Biochemist: What are we starting from?

Structural biologist: A nanobody against an HTH HARE-type domain-containing protein from Lysobacter arseniciresistens. Every structure and outcome here is predicted by a model, not measured.

Biochemist: The target sequence is: MGQPPTIQQRVVDIATALVKKRPDGARFIDIELAVLKVMPDINRNTLRGALNRFGNNLPQGIIRPARGLYVTPDAWAKRDKTKPVPWRVDRQREK

And the starting nanobody, numbered sequentially rather than by an antibody scheme, is: QVQLVESGGGLVQPGRSLRLSCAASGYLFAIMDIAWYRQAPGKQRELVASITDDGSTNYADSVKGRFTISRDNGKNTVYLQMNSLKPEDTAVYYCNVLDSDYWGQGTQVTVSS

Predicted complex (target, then binder):
Amino acid sequence: MGQPPTIQQRVVDIATALVKKRPDGARFIDIELAVLKVMPDINRNTLRGALNRFGNNLPQGIIRPARGLYVTPDAWAKRDKTKPVPWRVDRQREK
Amino acid sequence: QVQLVESGGGLVQPGRSLRLSCAASGYLFAIMDIAWYRQAPGKQRELVASITDDGSTNYADSVKGRFTISRDNGKNTVYLQMNSLKPEDTAVYYCNVLDSDYWGQGTQVTVSS
Repeated sequence: MGQPPTIQQRVVDIATALVKKRPDGARFIDIELAVLKVMPDINRNTLRGALNRFGNNLPQGIIRPARGLYVTPDAWAKRDKTKPVPWRVDRQREK
Repeated sequence: QVQLVESGGGLVQPGRSLRLSCAASGYLFAIMDIAWYRQAPGKQRELVASITDDGSTNYADSVKGRFTISRDNGKNTVYLQMNSLKPEDTAVYYCNVLDSDYWGQGTQVTVSS
């Protein structure tokens, strides 16, 4: 019989679900916004702590190949290596 | 973990409507992308419609203009409104969290005279 998930486990679950559904991975801000979408009333200090622990103790199946970018190993291996790292794509996009 | 339960299937005459519901358990619904698939006997399961967590939708060509997918995050539920039903729509309809092994048990839709 399982215990209810802790706040930390919920953050890990949210981040994992988000990263896995995105072929280009997720940025830190995307994870933060996803946590707020699921838990809009979370205490700010609790949120910050949980995100810091997530970043320092990445779950199996998620890697951080660049600052602020979280991706699955499979997605990273299959990436288009001729393109910029995705964490800056929308800020670096030019016509 | 996520559990998905479909409901709303039934036997209806051609031209009638049904609304399917997919109720999700758990706290991750708001960030899930959800799809409806269907499988007729002897056929492969096929995508019918999908809806992203931000509300973007996609439809199979065979159902465009007749089916509408929607979501209500307050009720943890995704709907498939099926209008102008045809015998070809007869199938078991499943909801699924996209890119996952999370499937419902299915609900039967039969369109027959």

How does it sit?

Structural biologist: CDR1 lies against a helical surface. Its Y27 rests on target P5, R10 and D13, hydrogen bonding to D13. L28 contacts target D13 and I14, A30 meets K37, and I31 lies against I14, A34 and V38, with a backbone hydrogen bond to K21. The nanobody's D33 forms a salt bridge with target K21, while D53, in CDR2, pairs with K21 and K37 and makes a backbone hydrogen bond to K37.

Biochemist: What does A30L do?

Structural biologist: Predicted affinity increases. Alanine meets only target K37, whereas leucine also reaches V38 and gains a backbone hydrogen bond to K37. The longer side chain probably buries more hydrophobic surface. This mutant becomes the baseline, our best design so far.

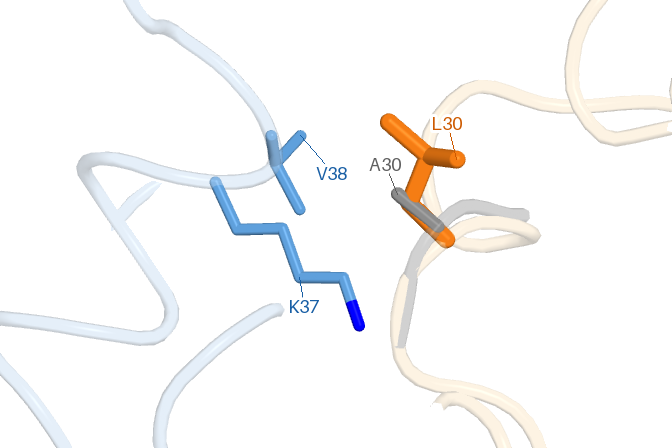
A30L beside target K37 and V38, with the old side chain gray, the new one orange and target residues blue. In every panel, a dashed line is a polar contact in that particular model; the text counts only contacts that most of the models share.

Biochemist: And L28A with D53E and S56A in CDR2?

Structural biologist: Predicted affinity decreases sharply, and no reliable pose emerges. S56 has no lasting contact, so the likelier causes are trimming L28 away from target I14 or lengthening D53 between the lysines.

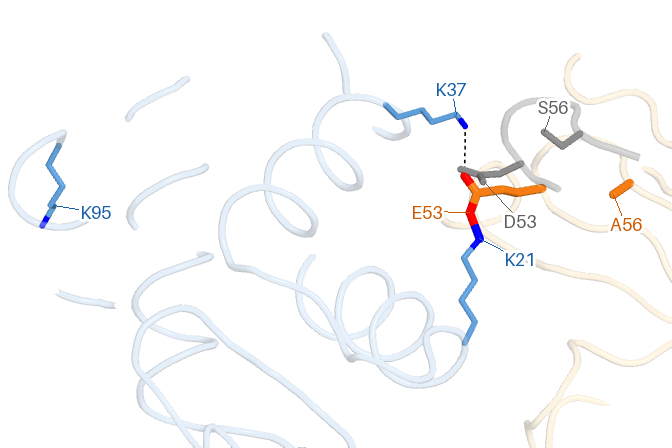
D53E and S56A with target K21, K37 and K95.

Biochemist: What about L28H, D54T and S56P?

Structural biologist: They bring a large decrease in predicted affinity, with the placement uncertain. Histidine is more polar than the leucine against target I14, and proline could distort CDR2, where D54 only grazes K37. Their effects can't be separated.

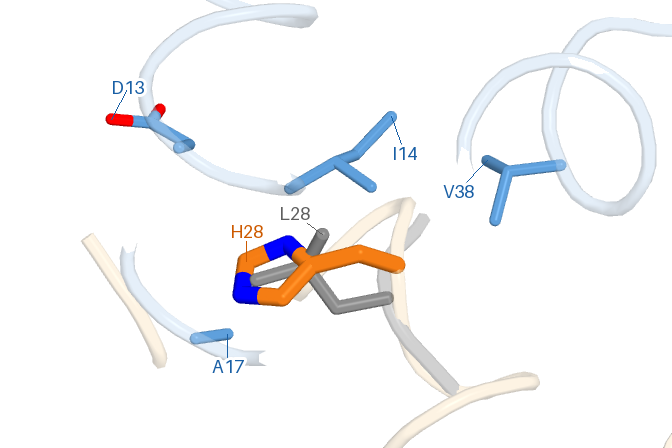
L28H with target D13, I14, A17 and V38.

Biochemist: Y27E and I34M in CDR1, with D99G in CDR3?

Structural biologist: Predicted affinity increases, and all three carry forward. Position 27 trades tyrosine's contacts for a salt bridge with target R10 and packing against V38, though L30 stops packing against K37. Position 34 stays off the target, and 99 loses a faint touch on K21. The new charge pair is a plausible cause, but it isn't isolated.

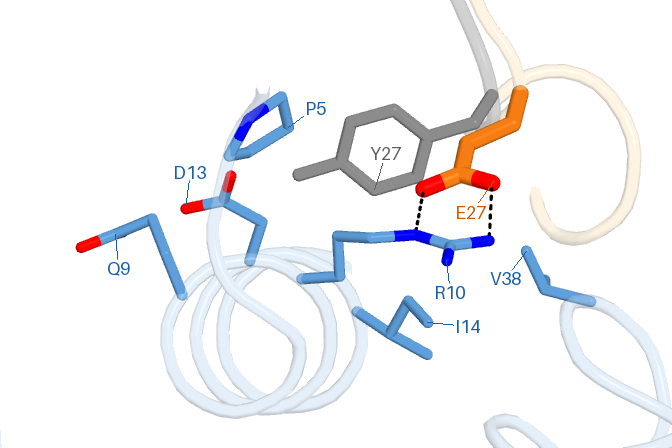
Y27E with target P5, Q9, R10, D13, I14 and V38.

Biochemist: How do L30W, D53H and D54E fare?

Structural biologist: Predicted affinity decreases steeply, and the model cannot settle on a pose. Tryptophan may crowd leucine's spot by target V38, and histidine removes the negative charge facing K21 and K37.

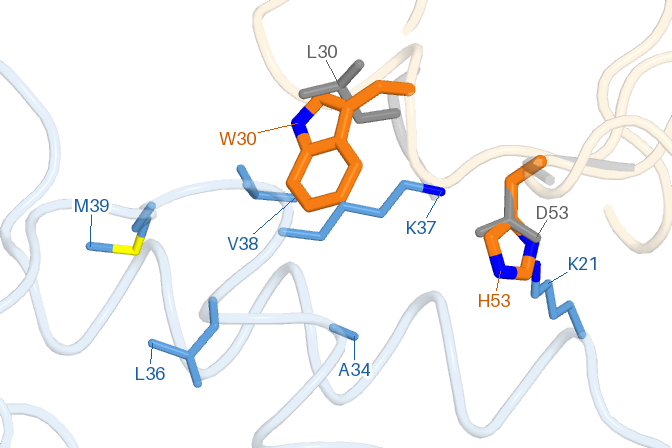
L30W and D53H laid onto the earlier pose, with target K21, A34 and L36 through M39.

Biochemist: D53Y alone?

Structural biologist: That is enough for a large decrease in predicted affinity, leaving no trustworthy pose. A bulky, neutral ring cannot reproduce aspartate's salt bridges to the target lysines.

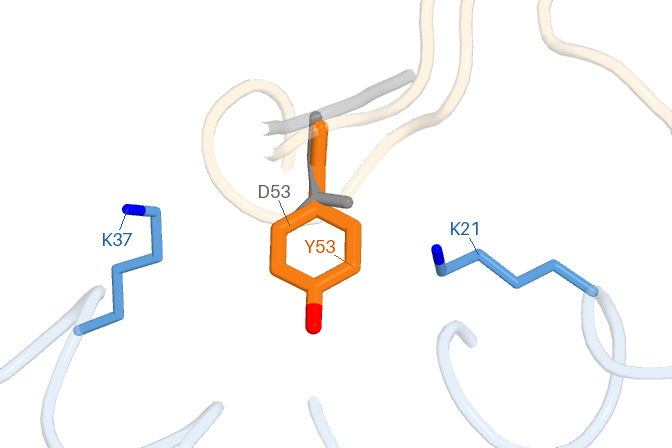
D53Y with target K21 and K37.

Biochemist: L30F together with D33N?

Structural biologist: Predicted affinity decreases greatly, and the docking is unresolved. Asparagine keeps aspartate's size but lacks the charge that pairs with target K21, while phenylalanine adds bulk near V38. Either could be responsible.

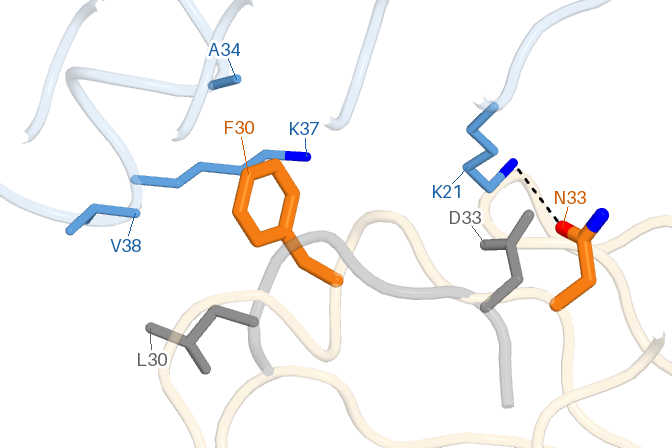
L30F and D33N with target K21, A34, K37 and V38.

Biochemist: What happens with D53A?

Structural biologist: Predicted affinity decreases. The backbone hydrogen bond to target K37 survives, but the side chain's salt bridges go. Neighbouring D54 now pairs with K37, which may explain why the loss is milder than with tyrosine.

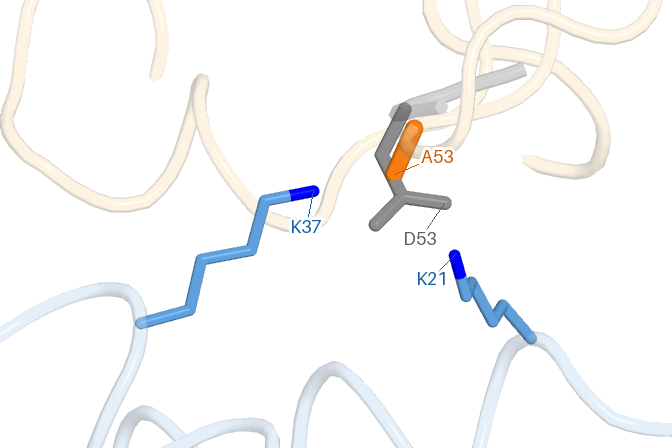
D53A with target K21 and K37.

Biochemist: And D33Q?

Structural biologist: There is a steep decrease in predicted affinity, without a dependable pose. Glutamine is longer and neutral, so it cannot replace aspartate's salt bridge to target K21.

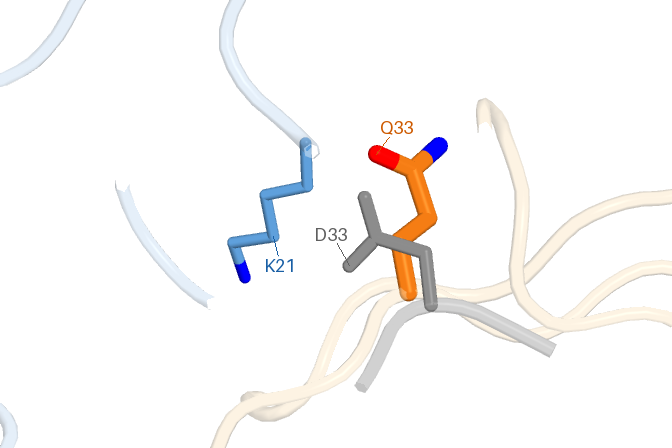
D33Q with target K21.

Biochemist: L28W with L30Y?

Structural biologist: Predicted affinity decreases sharply, and the nanobody has no clear placement. The baseline's leucines lie against target I14 and V38, and two large rings may not fit there together.

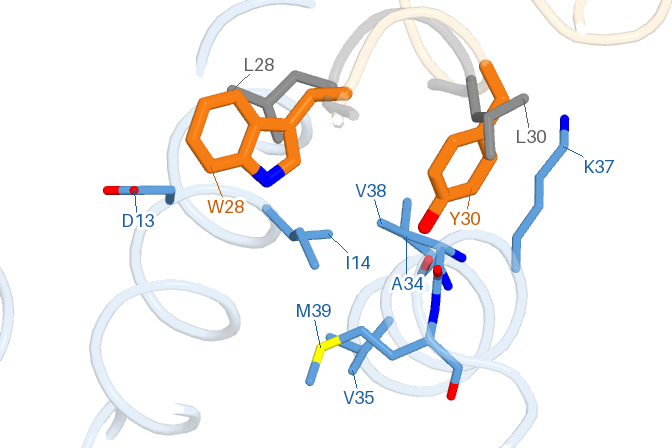
L28W and L30Y laid onto the earlier pose, with target D13, I14, A34, V35, K37, V38 and M39.

Biochemist: What about D54E?

Structural biologist: Predicted affinity is essentially unchanged, so the baseline stays. Both acids merely brush target K37, and the extra length seems to matter little at the interface's edge.

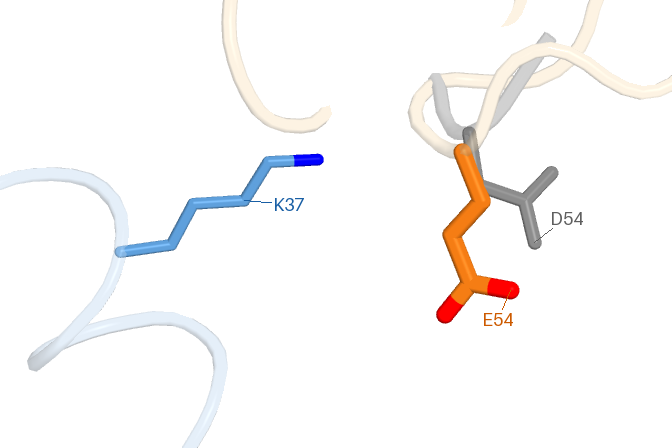
D54E with target K37.

Biochemist: L28R plus D53S?

Structural biologist: Predicted affinity decreases heavily, with no convincing pose. Arginine puts a charge where leucine meets hydrophobic target I14, and serine gives up the charge that complements K21 and K37. Both may contribute.

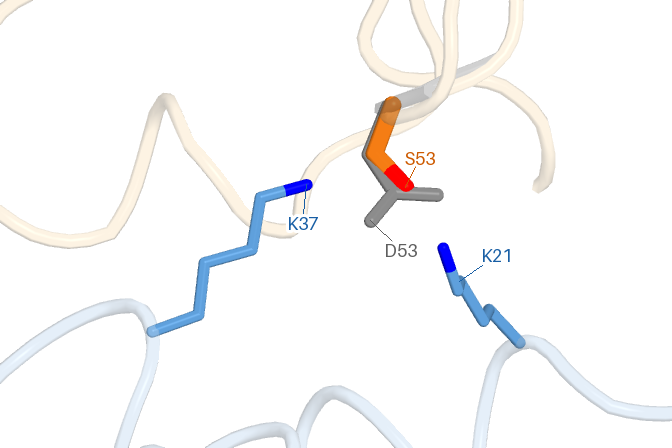
D53S laid onto the earlier pose, with target K21 and K37.

Biochemist: How does D33E do?

Structural biologist: It causes a large decrease in predicted affinity. Aspartate packs against target K21 and forms a salt bridge, but glutamate hardly reaches it. The charge is the same, so side-chain length apparently matters too.

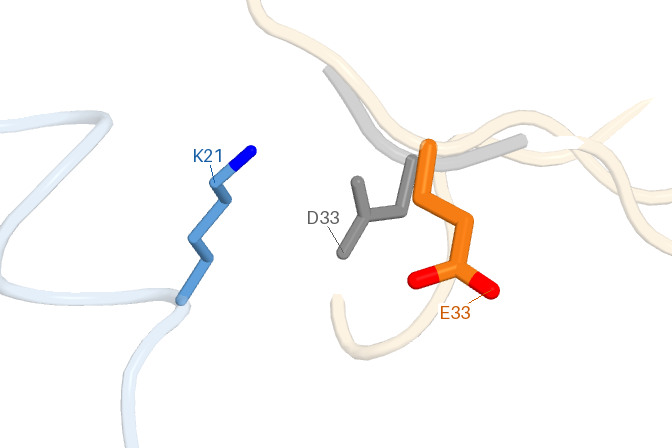
D33E with target K21.

Biochemist: E27Y, I31L and D33N?

Structural biologist: Predicted affinity decreases greatly. Tyrosine regains contact with target P5 and its hydrogen bond to D13, but forfeits the R10 salt bridge. L31 keeps isoleucine's contacts and adds V38, while N33 only skims K21. The lost charge pairs probably outweigh any added packing.

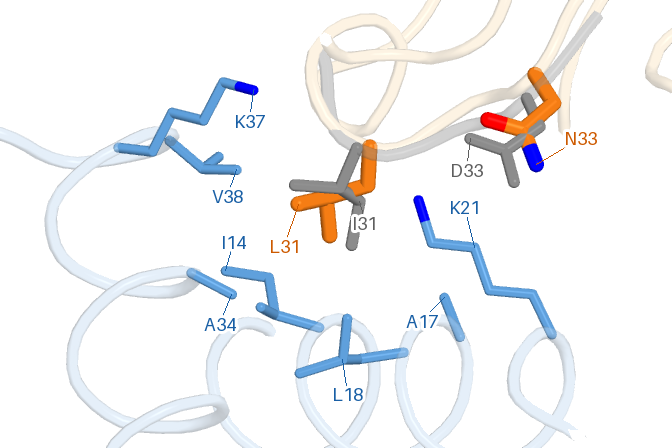
I31L and D33N with target I14, A17, L18, K21, A34, K37 and V38.

Biochemist: L30I and I31V?

Structural biologist: Together they decrease predicted affinity sharply. I30 lies against target K37 and V38 but lacks leucine's backbone hydrogen bond, and the shorter V31 keeps A34 and the K21 hydrogen bond but loses I14. That suggests exact shape counts here, beyond hydrophobicity.

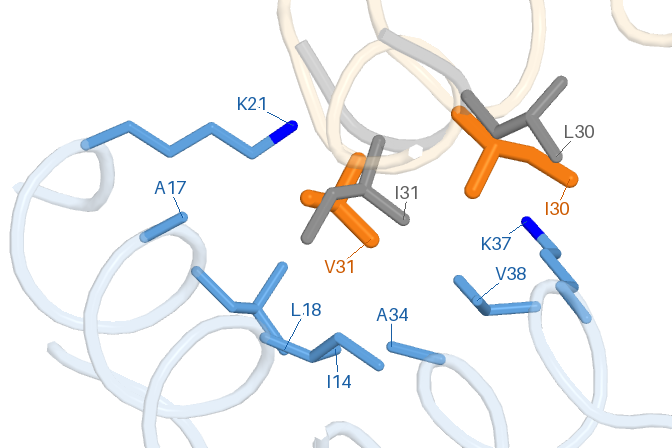
I31V and L30I with target I14, A17, L18, K21, A34, K37 and V38.

Biochemist: What of L28V, I31E and D33R?

Structural biologist: Predicted affinity decreases steeply, and no credible pose remains. Valine shortens the reach toward target I14, glutamate puts an acid on the hydrophobic patch, and arginine would face the like charge of K21. Any of these could hurt.

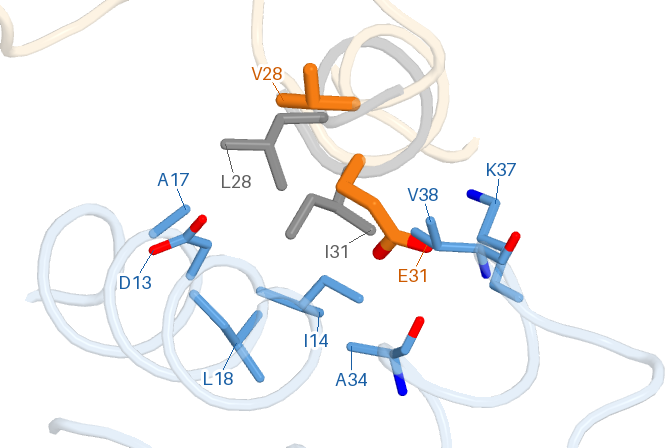
I31E and L28V laid onto the earlier pose, with target D13, I14, A17, L18, A34, K37 and V38.

Biochemist: E27Y with L28F?

Structural biologist: The decrease in predicted affinity is large. Y27 recovers its starting contacts in place of the salt bridge to target R10, and F28 adds A17 and V38 to leucine's contacts. Losing the charge pair may matter, but the contacts don't explain so big a drop.

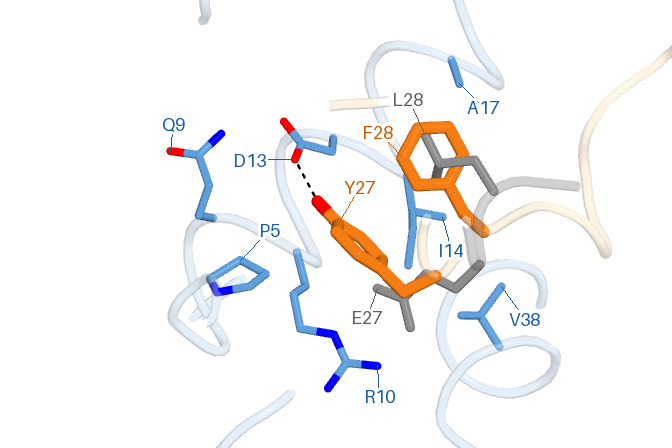
E27Y and L28F with target P5, Q9, R10, D13, I14, A17 and V38.

Biochemist: M32W in CDR1 and S100F in CDR3?

Structural biologist: Predicted affinity increases, making this the baseline. Neither original residue holds a steady contact. Now F100 lies against target A17, K20 and K21, W32 lightly touches A17 and K21, and I31 adds A17, L18 and V38. The phenyl ring probably suits alanine and the lysines' hydrocarbon stems, though the two changes can't be credited separately.

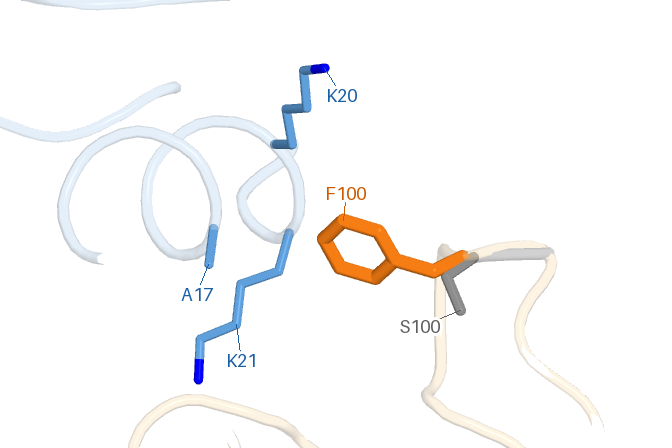
S100F with target A17, K20 and K21.

Biochemist: And I31M with D33Y?

Structural biologist: Predicted affinity decreases sharply, and the pose becomes indeterminate. Tyrosine removes the acid paired with target K21, and flexible methionine may fill the hydrophobic patch less well than isoleucine.

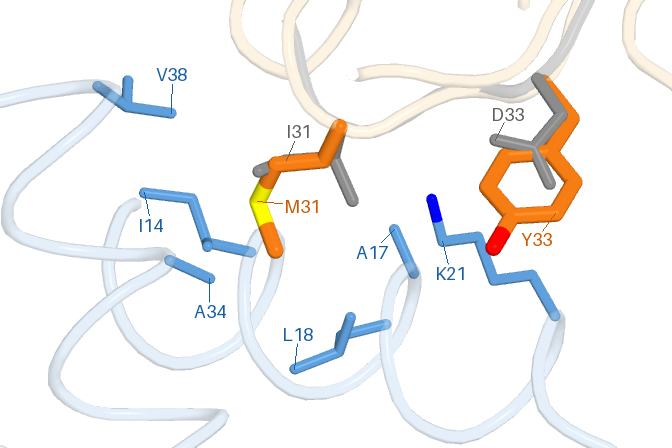
I31M and D33Y laid onto the earlier pose, with target I14, A17, L18, K21, A34 and V38.

Biochemist: Which design comes out best overall?

Structural biologist: The one carrying Y27E, A30L, M32W, I34M, D99G and S100F. Its predicted affinity is far above the start's, and its interface is modelled with confidence.

Its sequence is: QVQLVESGGGLVQPGRSLRLSCAASGELFLIWDMAWYRQAPGKQRELVASITDDGSTNYADSVKGRFTISRDNGKNTVYLQMNSLKPEDTAVYYCNVLGFDYWGQGTQVTVSS

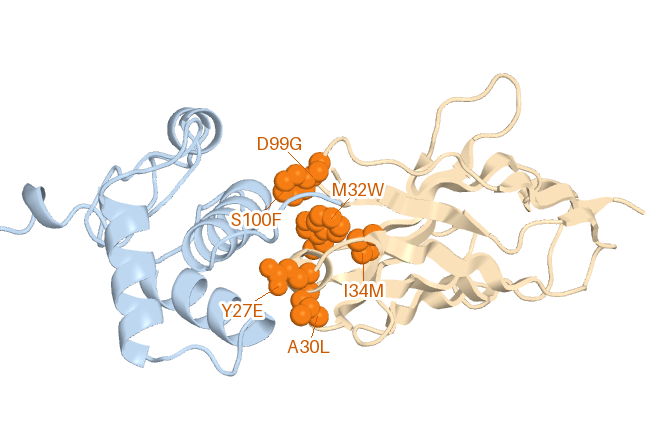
The whole final complex, with the target pale blue, the nanobody pale orange and side chains that differ from the start as orange spheres.

Biochemist: So what does this target want from a binder?

Structural biologist: The predictions favor a fitted hydrophobic centre flanked by acids. Nanobody L28, L30 and I31 cover the patch around target I14, A34 and V38, and an aromatic ring at 100 extends the packing to A17, K20 and K21. They favor aspartate at 33 for target K21 and at 53 for K21 and K37, and probably glutamate at 27 for R10. Peripheral position 54 accepts either acid.

They argue against neutralizing either key aspartate, or even lengthening D33. Rings or charges at 28, rings at 30 and replacements for I31 also look best avoided, although that evidence comes only from mutants with several changes.